# Nanobody design against Leucine-rich repeat-containing protein 1

The target was Leucine-rich repeat-containing protein 1 from Trichoplax sp. H2.

Target sequence, possibly a single domain: GPLGSTIITSLQRKEGHSLGFSITGGFKQADGQYSGIYISKIAKDSIAAVDGKLSAGDILLKINDESMTNVPHSRAVQMLRSEGKIITIVASRQQ

Starting nanobody, numbered sequentially rather than by an antibody scheme: DVQLVESGGGLVQAGGSLRLSCAASGFTLSKYAMYWGRQAPGKGREWVSGIIGPGGVTAYASSVKGRFTISRDNAKNTLYLQMNNLKPEDTALYYCVKDERDLDDDDFEDEQKLYWGQGTQVTVSS

This is the structural model for those sequences.
Amino acid sequence: GPLGSTIITSLQRKEGHSLGFSITGGFKQADGQYSGIYISKIAKDSIAAVDGKLSAGDILLKINDESMTNVPHSRAVQMLRSEGKIITIVASRQQ
Amino acid sequence: DVQLVESGGGLVQAGGSLRLSCAASGFTLSKYAMYWGRQAPGKGREWVSGIIGPGGVTAYASSVKGRFTISRDNAKNTLYLQMNNLKPEDTALYYCVKDERDLDDDDFEDEQKLYWGQGTQVTVSS
């Protein structure tokens, strides 16, 4: 469909290491909804970079089965910092 | 040291077009997520459009999709917003916005840090 390619990946957290990607977005719009959450950057040699499936510009659809399509930035950060060894990311890449 | 200077606003009739520019200095524009925001009279600030990452992925608020186009010229370190088919409800002060997060920042900070320019006024007459 017009939504682009869907990416699904599971990243294993490592103690003392960040996942190695940054997010932006989650801005409140005039209709009270939030703009999308996008990957803004992937750090070289990070967990995310070694996994290789995510890229800057991808829009996050879910983190661990929680939707990211209508949430503020702070909620997305909270989910990325949640407890657990494995974090599952569903994202979309526009063509 | 970071500076964002918007220009290109003005008075235009409904249906018309304007091109906004944002001259950036103190940083390399293409290394950051960049946005246009706006504030209409009596309303809060509203996100309008963004250009994200080195690949330049664009995104738009539903109210402007199909009418507005965000772009950047990396050689001139300048962000643009082409606004077509303007409507009276597009009347607002338009801001260039920089997301200050980079690879070395804490990726999971609760508060997103944004740097806003001073804005350029767009007024659309009916």

All structures and binding outcomes here were predicted in silico by modelling the interface, not measured.

## 1. D107L

Binder Asp107, in CDR3, only grazed target Ser18 and Ser22. With D107L, predicted affinity was neither raised nor lowered, and the starting design remained the incumbent. Leu107 found no lasting contact, suggesting that this side chain contributed little.

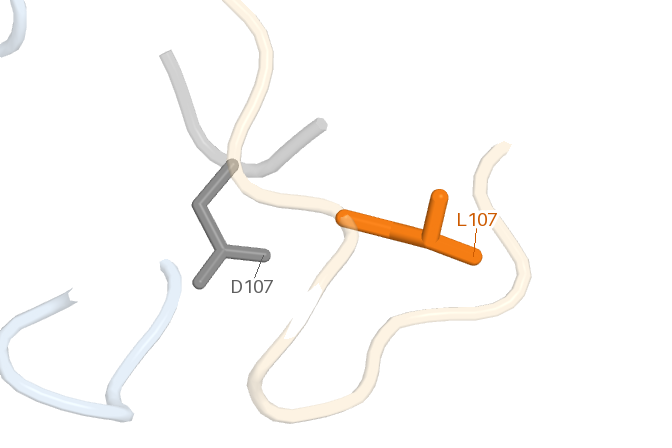
D107L with the old binder laid onto the new pose, the old side chain gray and the new orange; target residues, blue elsewhere, were too distant to draw. Dashes in these pictures mark polar contacts in a single prediction; the discussion ignores those that don't recur across predictions.

## 2. R101E and F108P

In CDR3, Arg101 hydrogen-bonded to target His73 and the Ile23 backbone, while Phe108 lay against target Leu19, Leu80 and Arg81. With R101E and F108P, affinity was expected to increase, and this candidate became the incumbent.

Glu101 met target Ser22 and Ser40 and formed a salt bridge with Lys41, while Pro108 merely brushed target Arg81. Pairing an acid with the lysine plausibly helped, though neither change was tested alone.

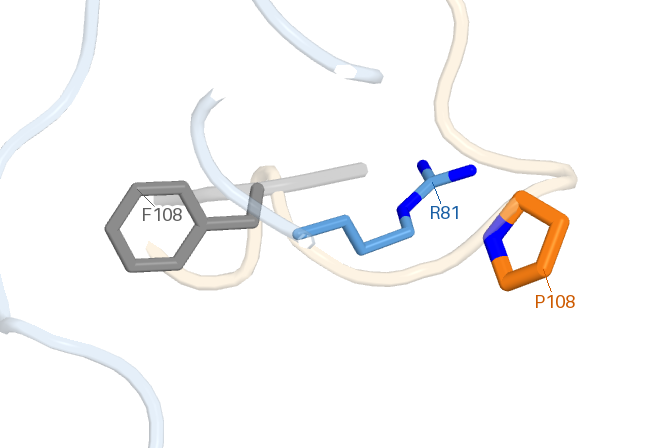
F108P beside target Arg81, with the old binder laid onto the new pose.

## 3. Y32N and V57I

CDR1 Tyr32 skimmed target Lys41, and CDR2 Val57 rested on target Tyr38 and Gly57. Within the binder, Y32N and V57I decreased predicted affinity and were dropped. Asn32 had no stable partner, and Ile57 kept only target Gly57. Lost packing at either site may have been responsible.

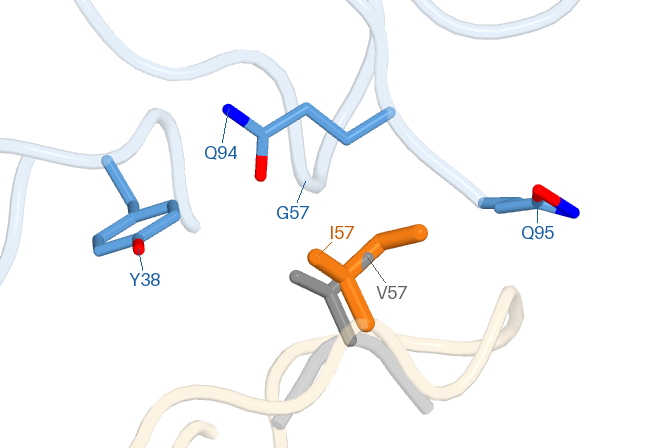
V57I near target Tyr38, Gly57, Gln94 and Gln95.

## 4. A33N

CDR1 Ala33 sat against target Thr24. Relative to the incumbent, A33N raised predicted affinity greatly, and it was carried forward.

Asn33 hydrogen-bonded to target Ser40 and the pose shifted. Binder Glu101 gained a hydrogen bond to target Ser22, the Asp102 backbone bonded to target Lys41, and Leu103 settled against target Ser40. The amide probably gave the serine a partner that alanine's methyl could not, helping to seat CDR3 along that strand.

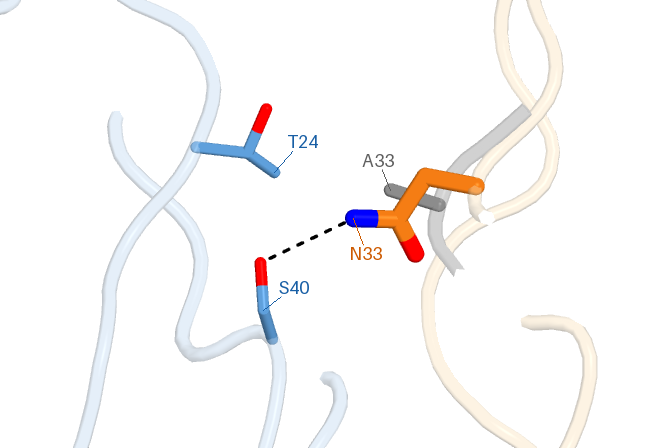
A33N with target Thr24 and Ser40.

## 5. D106I and Q112S

In CDR3, Asp106 hydrogen-bonded to the target's Lys44 backbone, while Gln112 bonded to target Thr24 and Gly25 and touched Phe27 and His73. Given D106I and Q112S, affinity was expected to fall sharply, so the incumbent stayed.

Ile106 lay against target Val77 instead, and the short Ser112 held no contact. Backbone bonds from binder Asp102 and Asp107 to target Lys41 vanished, suggesting a displaced loop.

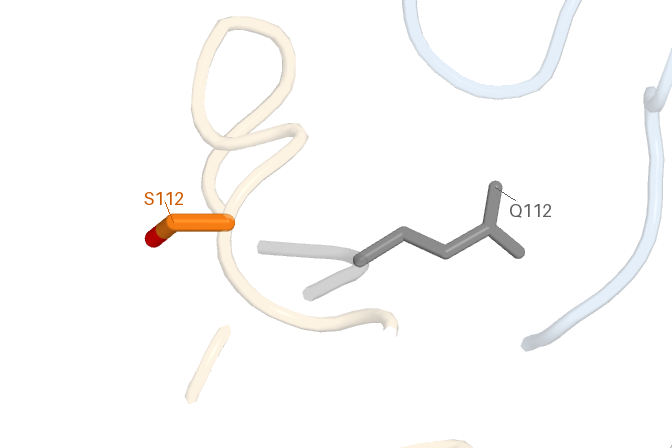
Q112S with the old binder laid onto the new pose and no target residue near enough to draw.

## 6. I52R and L114M

CDR2 Ile52 contacted target Thr24 and Tyr38, and CDR3 Leu114 contacted target Phe27. Together, I52R and L114M greatly decreased computed affinity and were discarded. No reliable pose emerged, so contacts could not explain the result. A long, charged arginine may have fitted poorly where isoleucine had packed.

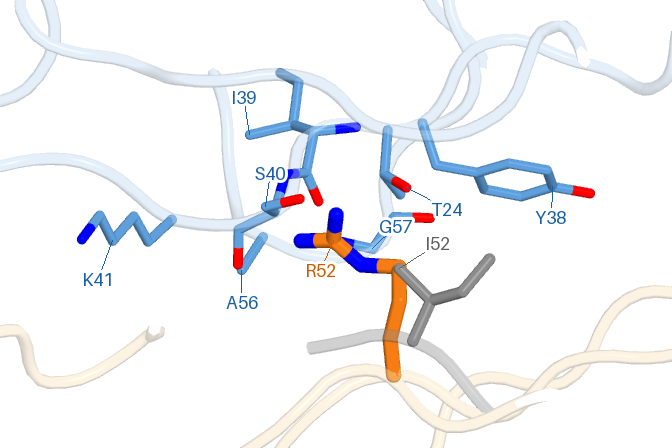
I52R laid onto the earlier design's pose, among target residues including Thr24, Tyr38, Ser40 and Lys41.

## 7. V57F and P108W

Binder Val57 touched target Gly57, and Pro108 now nestled against target Gly20, Phe21, Ser22 and Ala43. Relative to the incumbent, V57F with P108W lowered predicted affinity, and neither was kept.

Phe57 added target Tyr38, while Trp108 traded target Gly20 and Ala43 for Ser18 and Arg81. Binder Asn33 lost its bond to target Ser40, so the added bulk may have disturbed the fit.

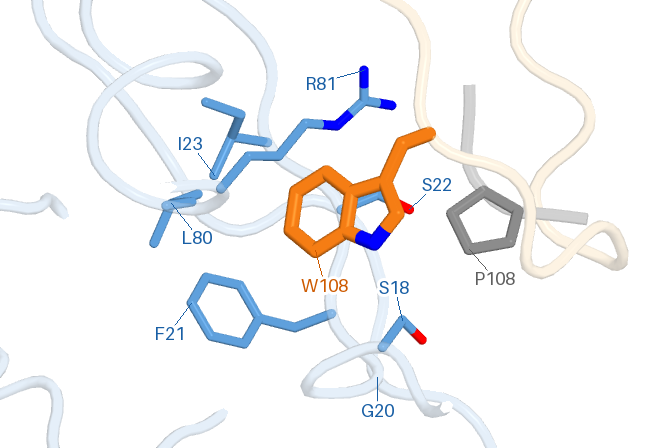
P108W near target Ser18, Phe21, Ser22 and Arg81, with the old binder laid onto the new pose.

## 8. P108I and E109F

Binder Pro108 occupied that same patch, while Glu109 scarcely reached target Ser22. With P108I and E109F, affinity was predicted to increase, and both entered the incumbent.

Ile108 kept proline's contacts and added target Lys41, which also gained a salt bridge from binder Asp105. Phe109 made no persistent contact. Better aliphatic packing at 108 was therefore a plausible explanation, although the changes were not separated.

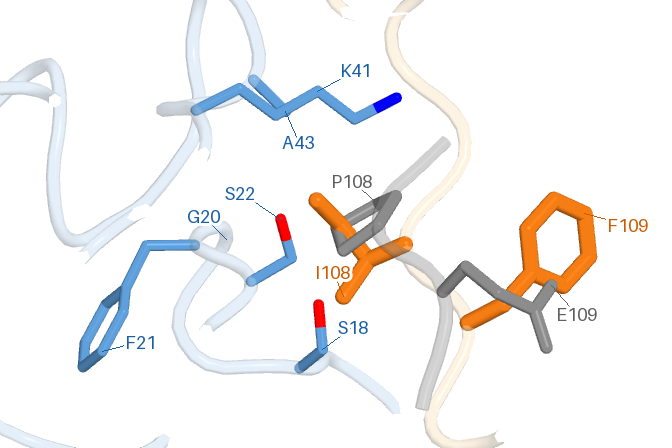
P108I and E109F with target Ser18, Gly20, Phe21, Ser22, Lys41 and Ala43.

## 9. I52L and E101Y

Binder Ile52 lay on target Thr24 and Tyr38, while Glu101 hydrogen-bonded to target Ser22 and Ser40 and paired with Lys41. The I52L and E101Y changes decreased modelled affinity steeply and were rejected.

Leu52 retained isoleucine's partners, but Tyr101 held none, and binder Asp105 lost its salt bridge to target Lys41. A bulky, neutral ring probably suited this polar site poorly, though a cost from Leu52 could not be excluded.

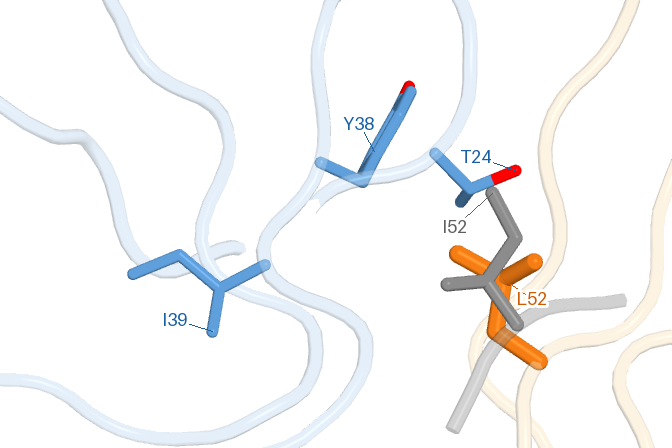
I52L with target Thr24, Tyr38 and Ile39.

## 10. I108Y and Q112P

Binder Ile108 covered target Gly20, Phe21, Ser22, Lys41 and Ala43, while Gln112 bonded to target Thr24 and touched Phe27 and His73. With I108Y and Q112P, predicted affinity fell far below that of the incumbent, which was retained.

Tyr108 kept only target Phe21 and Ser22. Pro112 preserved the packing but, having no donor, lost the hydrogen bond. Either the large ring or the constrained backbone could have unsettled CDR3.

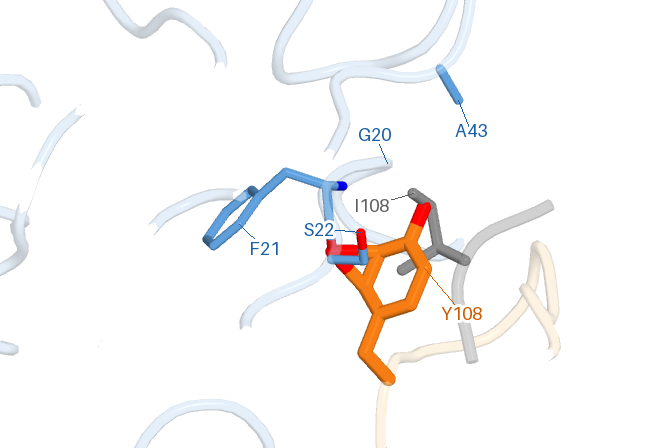
I108Y near target Gly20, Phe21, Ser22 and Ala43, with the old binder laid onto the new pose.

## 11. E101Y and I108Y

Binder Glu101 and Ile108 both contacted target Ser22 and Lys41. Under E101Y and I108Y, affinity was expected to decrease greatly, and the candidate was set aside. Tyr101 again lacked a steady partner, and Tyr108 managed only a backbone bond to target Ser22. The rings apparently replaced neither the charge pairing nor the compact packing.

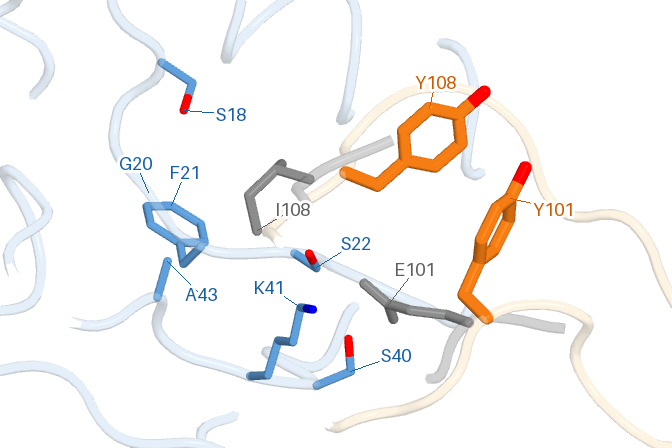
E101Y and I108Y among target residues including Ser22, Ser40, Lys41 and Ala43.

## 12. Y35L

CDR1 Tyr35 hydrogen-bonded to target Thr24 and leaned on Phe27. Within the binder, Y35L did not appreciably alter predicted affinity, so tyrosine stayed. Leu35 kept the Phe27 contact while framework contacts rearranged around target Lys28 to Ala30. The hydroxyl's bond seemed dispensable, or was compensated elsewhere.

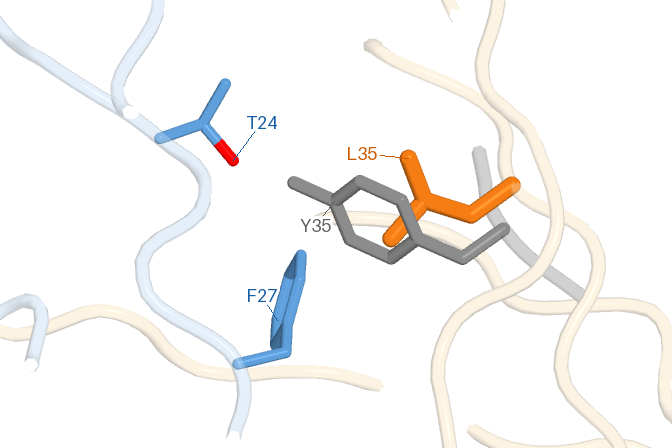
Y35L with target Thr24 and Phe27.

## 13. L103V and I108E

Binder Leu103 rested on target Ser40, and Ile108 on the patch around target Phe21. Relative to the incumbent, L103V with I108E lowered predicted affinity severely, and both were dropped.

Val103 touched target Lys41 instead, and Glu108 hydrogen-bonded to target Ser18 and the Leu19 and Gly20 backbones. Binder Asn33, Glu101 and Asp102 all lost bonds, suggesting that the new contacts came at the expense of the central network.

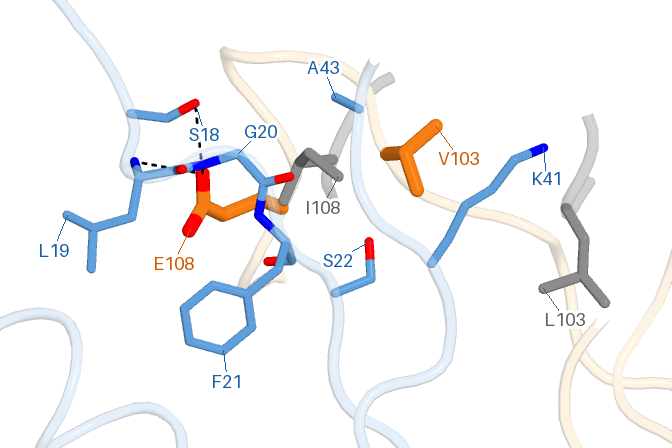
L103V and I108E among target residues including Ser18, Leu19, Gly20 and Lys41.

## 14. I108L

Binder Ile108 spanned target Gly20, Phe21, Ser22, Lys41 and Ala43. With I108L, affinity was expected to stay about level, and isoleucine remained.

Leu108 reached the same residues, suggesting that size and hydrophobicity mattered more than branching. Binder Glu101 lost its bond to target Ser40 and its salt bridge without evident cost, a caution against treating either as essential.

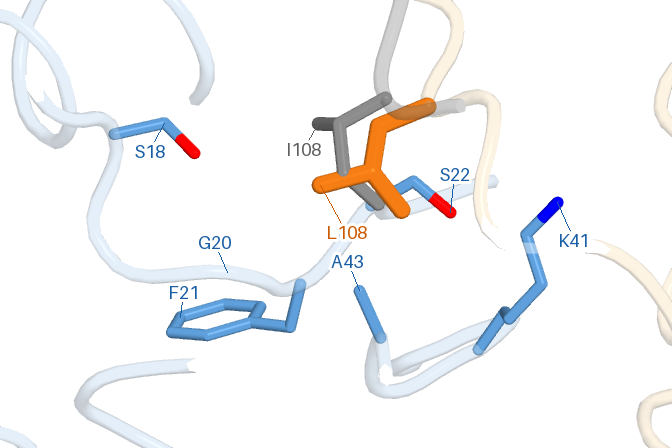
I108L with target Ser18, Gly20, Phe21, Ser22, Lys41 and Ala43.

## 15. N33I and Y35S

Binder Asn33 bonded to target Ser40, and Tyr35 engaged target Thr24 and Phe27. The N33I and Y35S changes greatly decreased computed affinity and were not adopted. The pose was too uncertain to interpret. Isoleucine's lack of a polar group and serine's small packing surface were both possible causes.

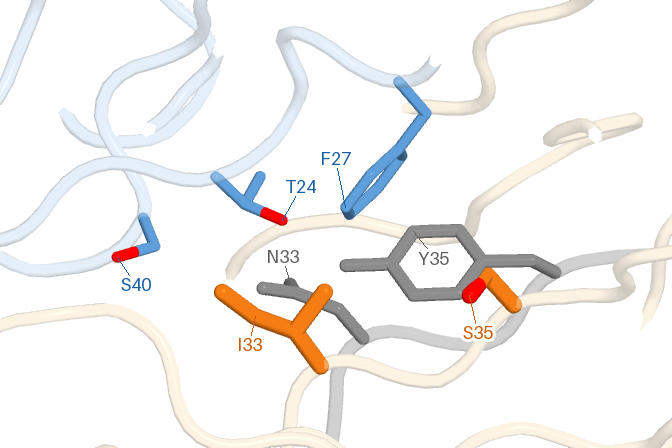
N33I and Y35S with target Thr24, Phe27 and Ser40.

## 16. L103D

Binder Leu103 lay against target Ser40. With L103D, predicted affinity was much lower than the incumbent's, so leucine stayed.

Asp103 only grazed target Lys41, and binder Asn33, Glu101 and Asp105 lost hydrogen bonds. Leucine's nonpolar bulk probably supported this network in a way that another acid in an already acidic loop could not.

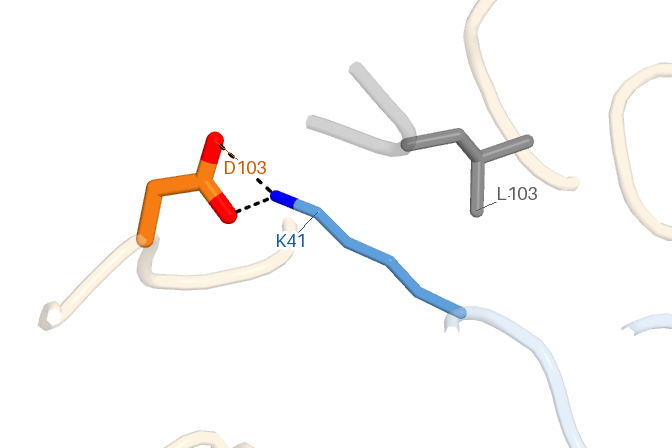
L103D beside target Lys41, with the old binder laid onto the new pose.

## 17. N33A and T58P

Binder Asn33 bonded to target Ser40, while CDR2 Thr58 lightly brushed target Gln94. Given N33A and T58P, affinity was predicted to drop sharply, and the incumbent stood.

Neither new residue held a contact, and framework Ser62 lost its bonds to target Gln29 and Asp31. Undoing A33N was a likely cost, though proline may also have distorted CDR2.

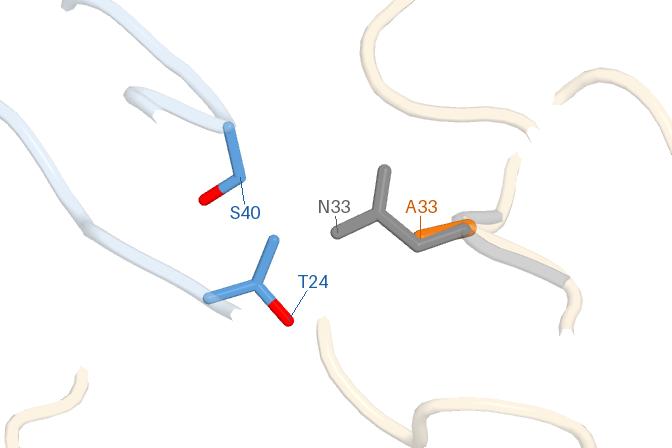
N33A with target Thr24 and Ser40.

## 18. D102Q and Q112H

Binder Asp102 bonded through its backbone to target Lys41, and Gln112 engaged target Thr24, Phe27 and His73. Together, D102Q and Q112H left predicted affinity essentially unaltered and were not carried forward.

Gln102 kept the backbone bond, which needed no particular side chain. His112 only skimmed target Ser22, Ile23 and Ser40, and the contacts did not explain why losing glutamine's partners was tolerated.

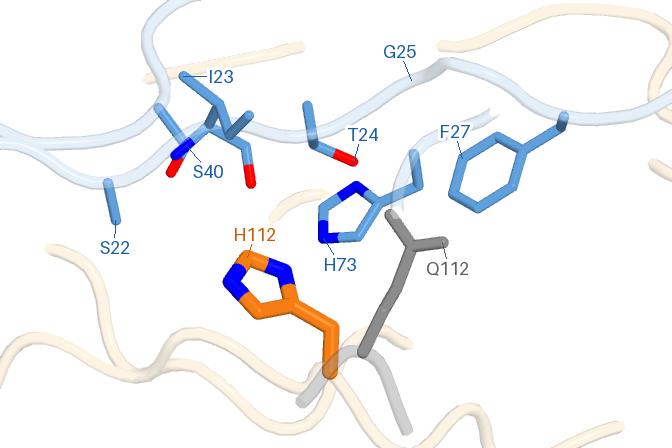
Q112H among target residues including Ser22, Thr24, Phe27 and His73.

## 19. I108D

Binder Ile108 covered the patch from target Gly20 across to Ala43. Relative to the incumbent, I108D lowered predicted affinity greatly and was rejected. Asp108 made no lasting contact, and binder Asn33 and Asp106 lost hydrogen bonds. A short carboxylate, costly to remove from water, probably could not anchor the loop there.

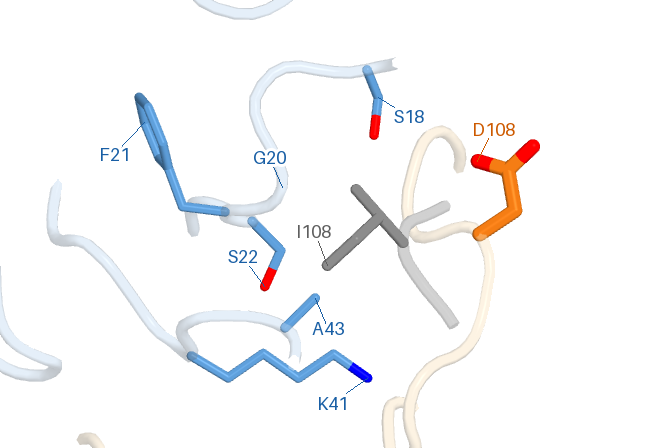
I108D with target Ser18, Gly20, Phe21, Ser22, Lys41 and Ala43.

## Final design

Candidate 8 was the best overall, carrying A33N, R101E, F108I and E109F relative to the start. Its predicted affinity was far higher than the starting nanobody's, and its interface was confidently modelled.

Final sequence: DVQLVESGGGLVQAGGSLRLSCAASGFTLSKYNMYWGRQAPGKGREWVSGIIGPGGVTAYASSVKGRFTISRDNAKNTLYLQMNNLKPEDTALYYCVKDEEDLDDDDIFDEQKLYWGQGTQVTVSS

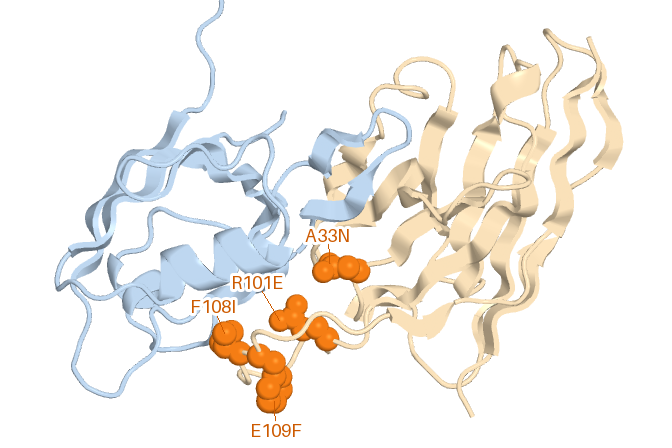
The final complex, with the target pale blue, the binder pale orange and side chains that differ from the start as orange spheres.

## What the predictions favored

The predictions favored a binder organized around target Ser22, Ser40 and Lys41. The clearest preferences were asparagine at binder position 33 to hydrogen-bond with Ser40, leucine at 103 to pack against it, and isoleucine or leucine at 108 to cover the patch around target Phe21 and Ala43. Binder Glu101 and Asp105 complemented the lysine's charge, alongside bonds from the CDR3 backbone, although neither acid was tested alone.

Nonpolar packing completed the interface, with binder Tyr35, Trp47 and Leu114 on target Phe27, and binder Ile52, Val57 and Ala59 on target Tyr38. Leucine served about as well as tyrosine at 35.

The predictions disfavored aspartate at binder positions 103 and 108. Paired changes argued less directly against glutamate or large aromatics at 108, tyrosine at 101, nonpolar residues at 33, arginine at 52, and serine or proline at 112.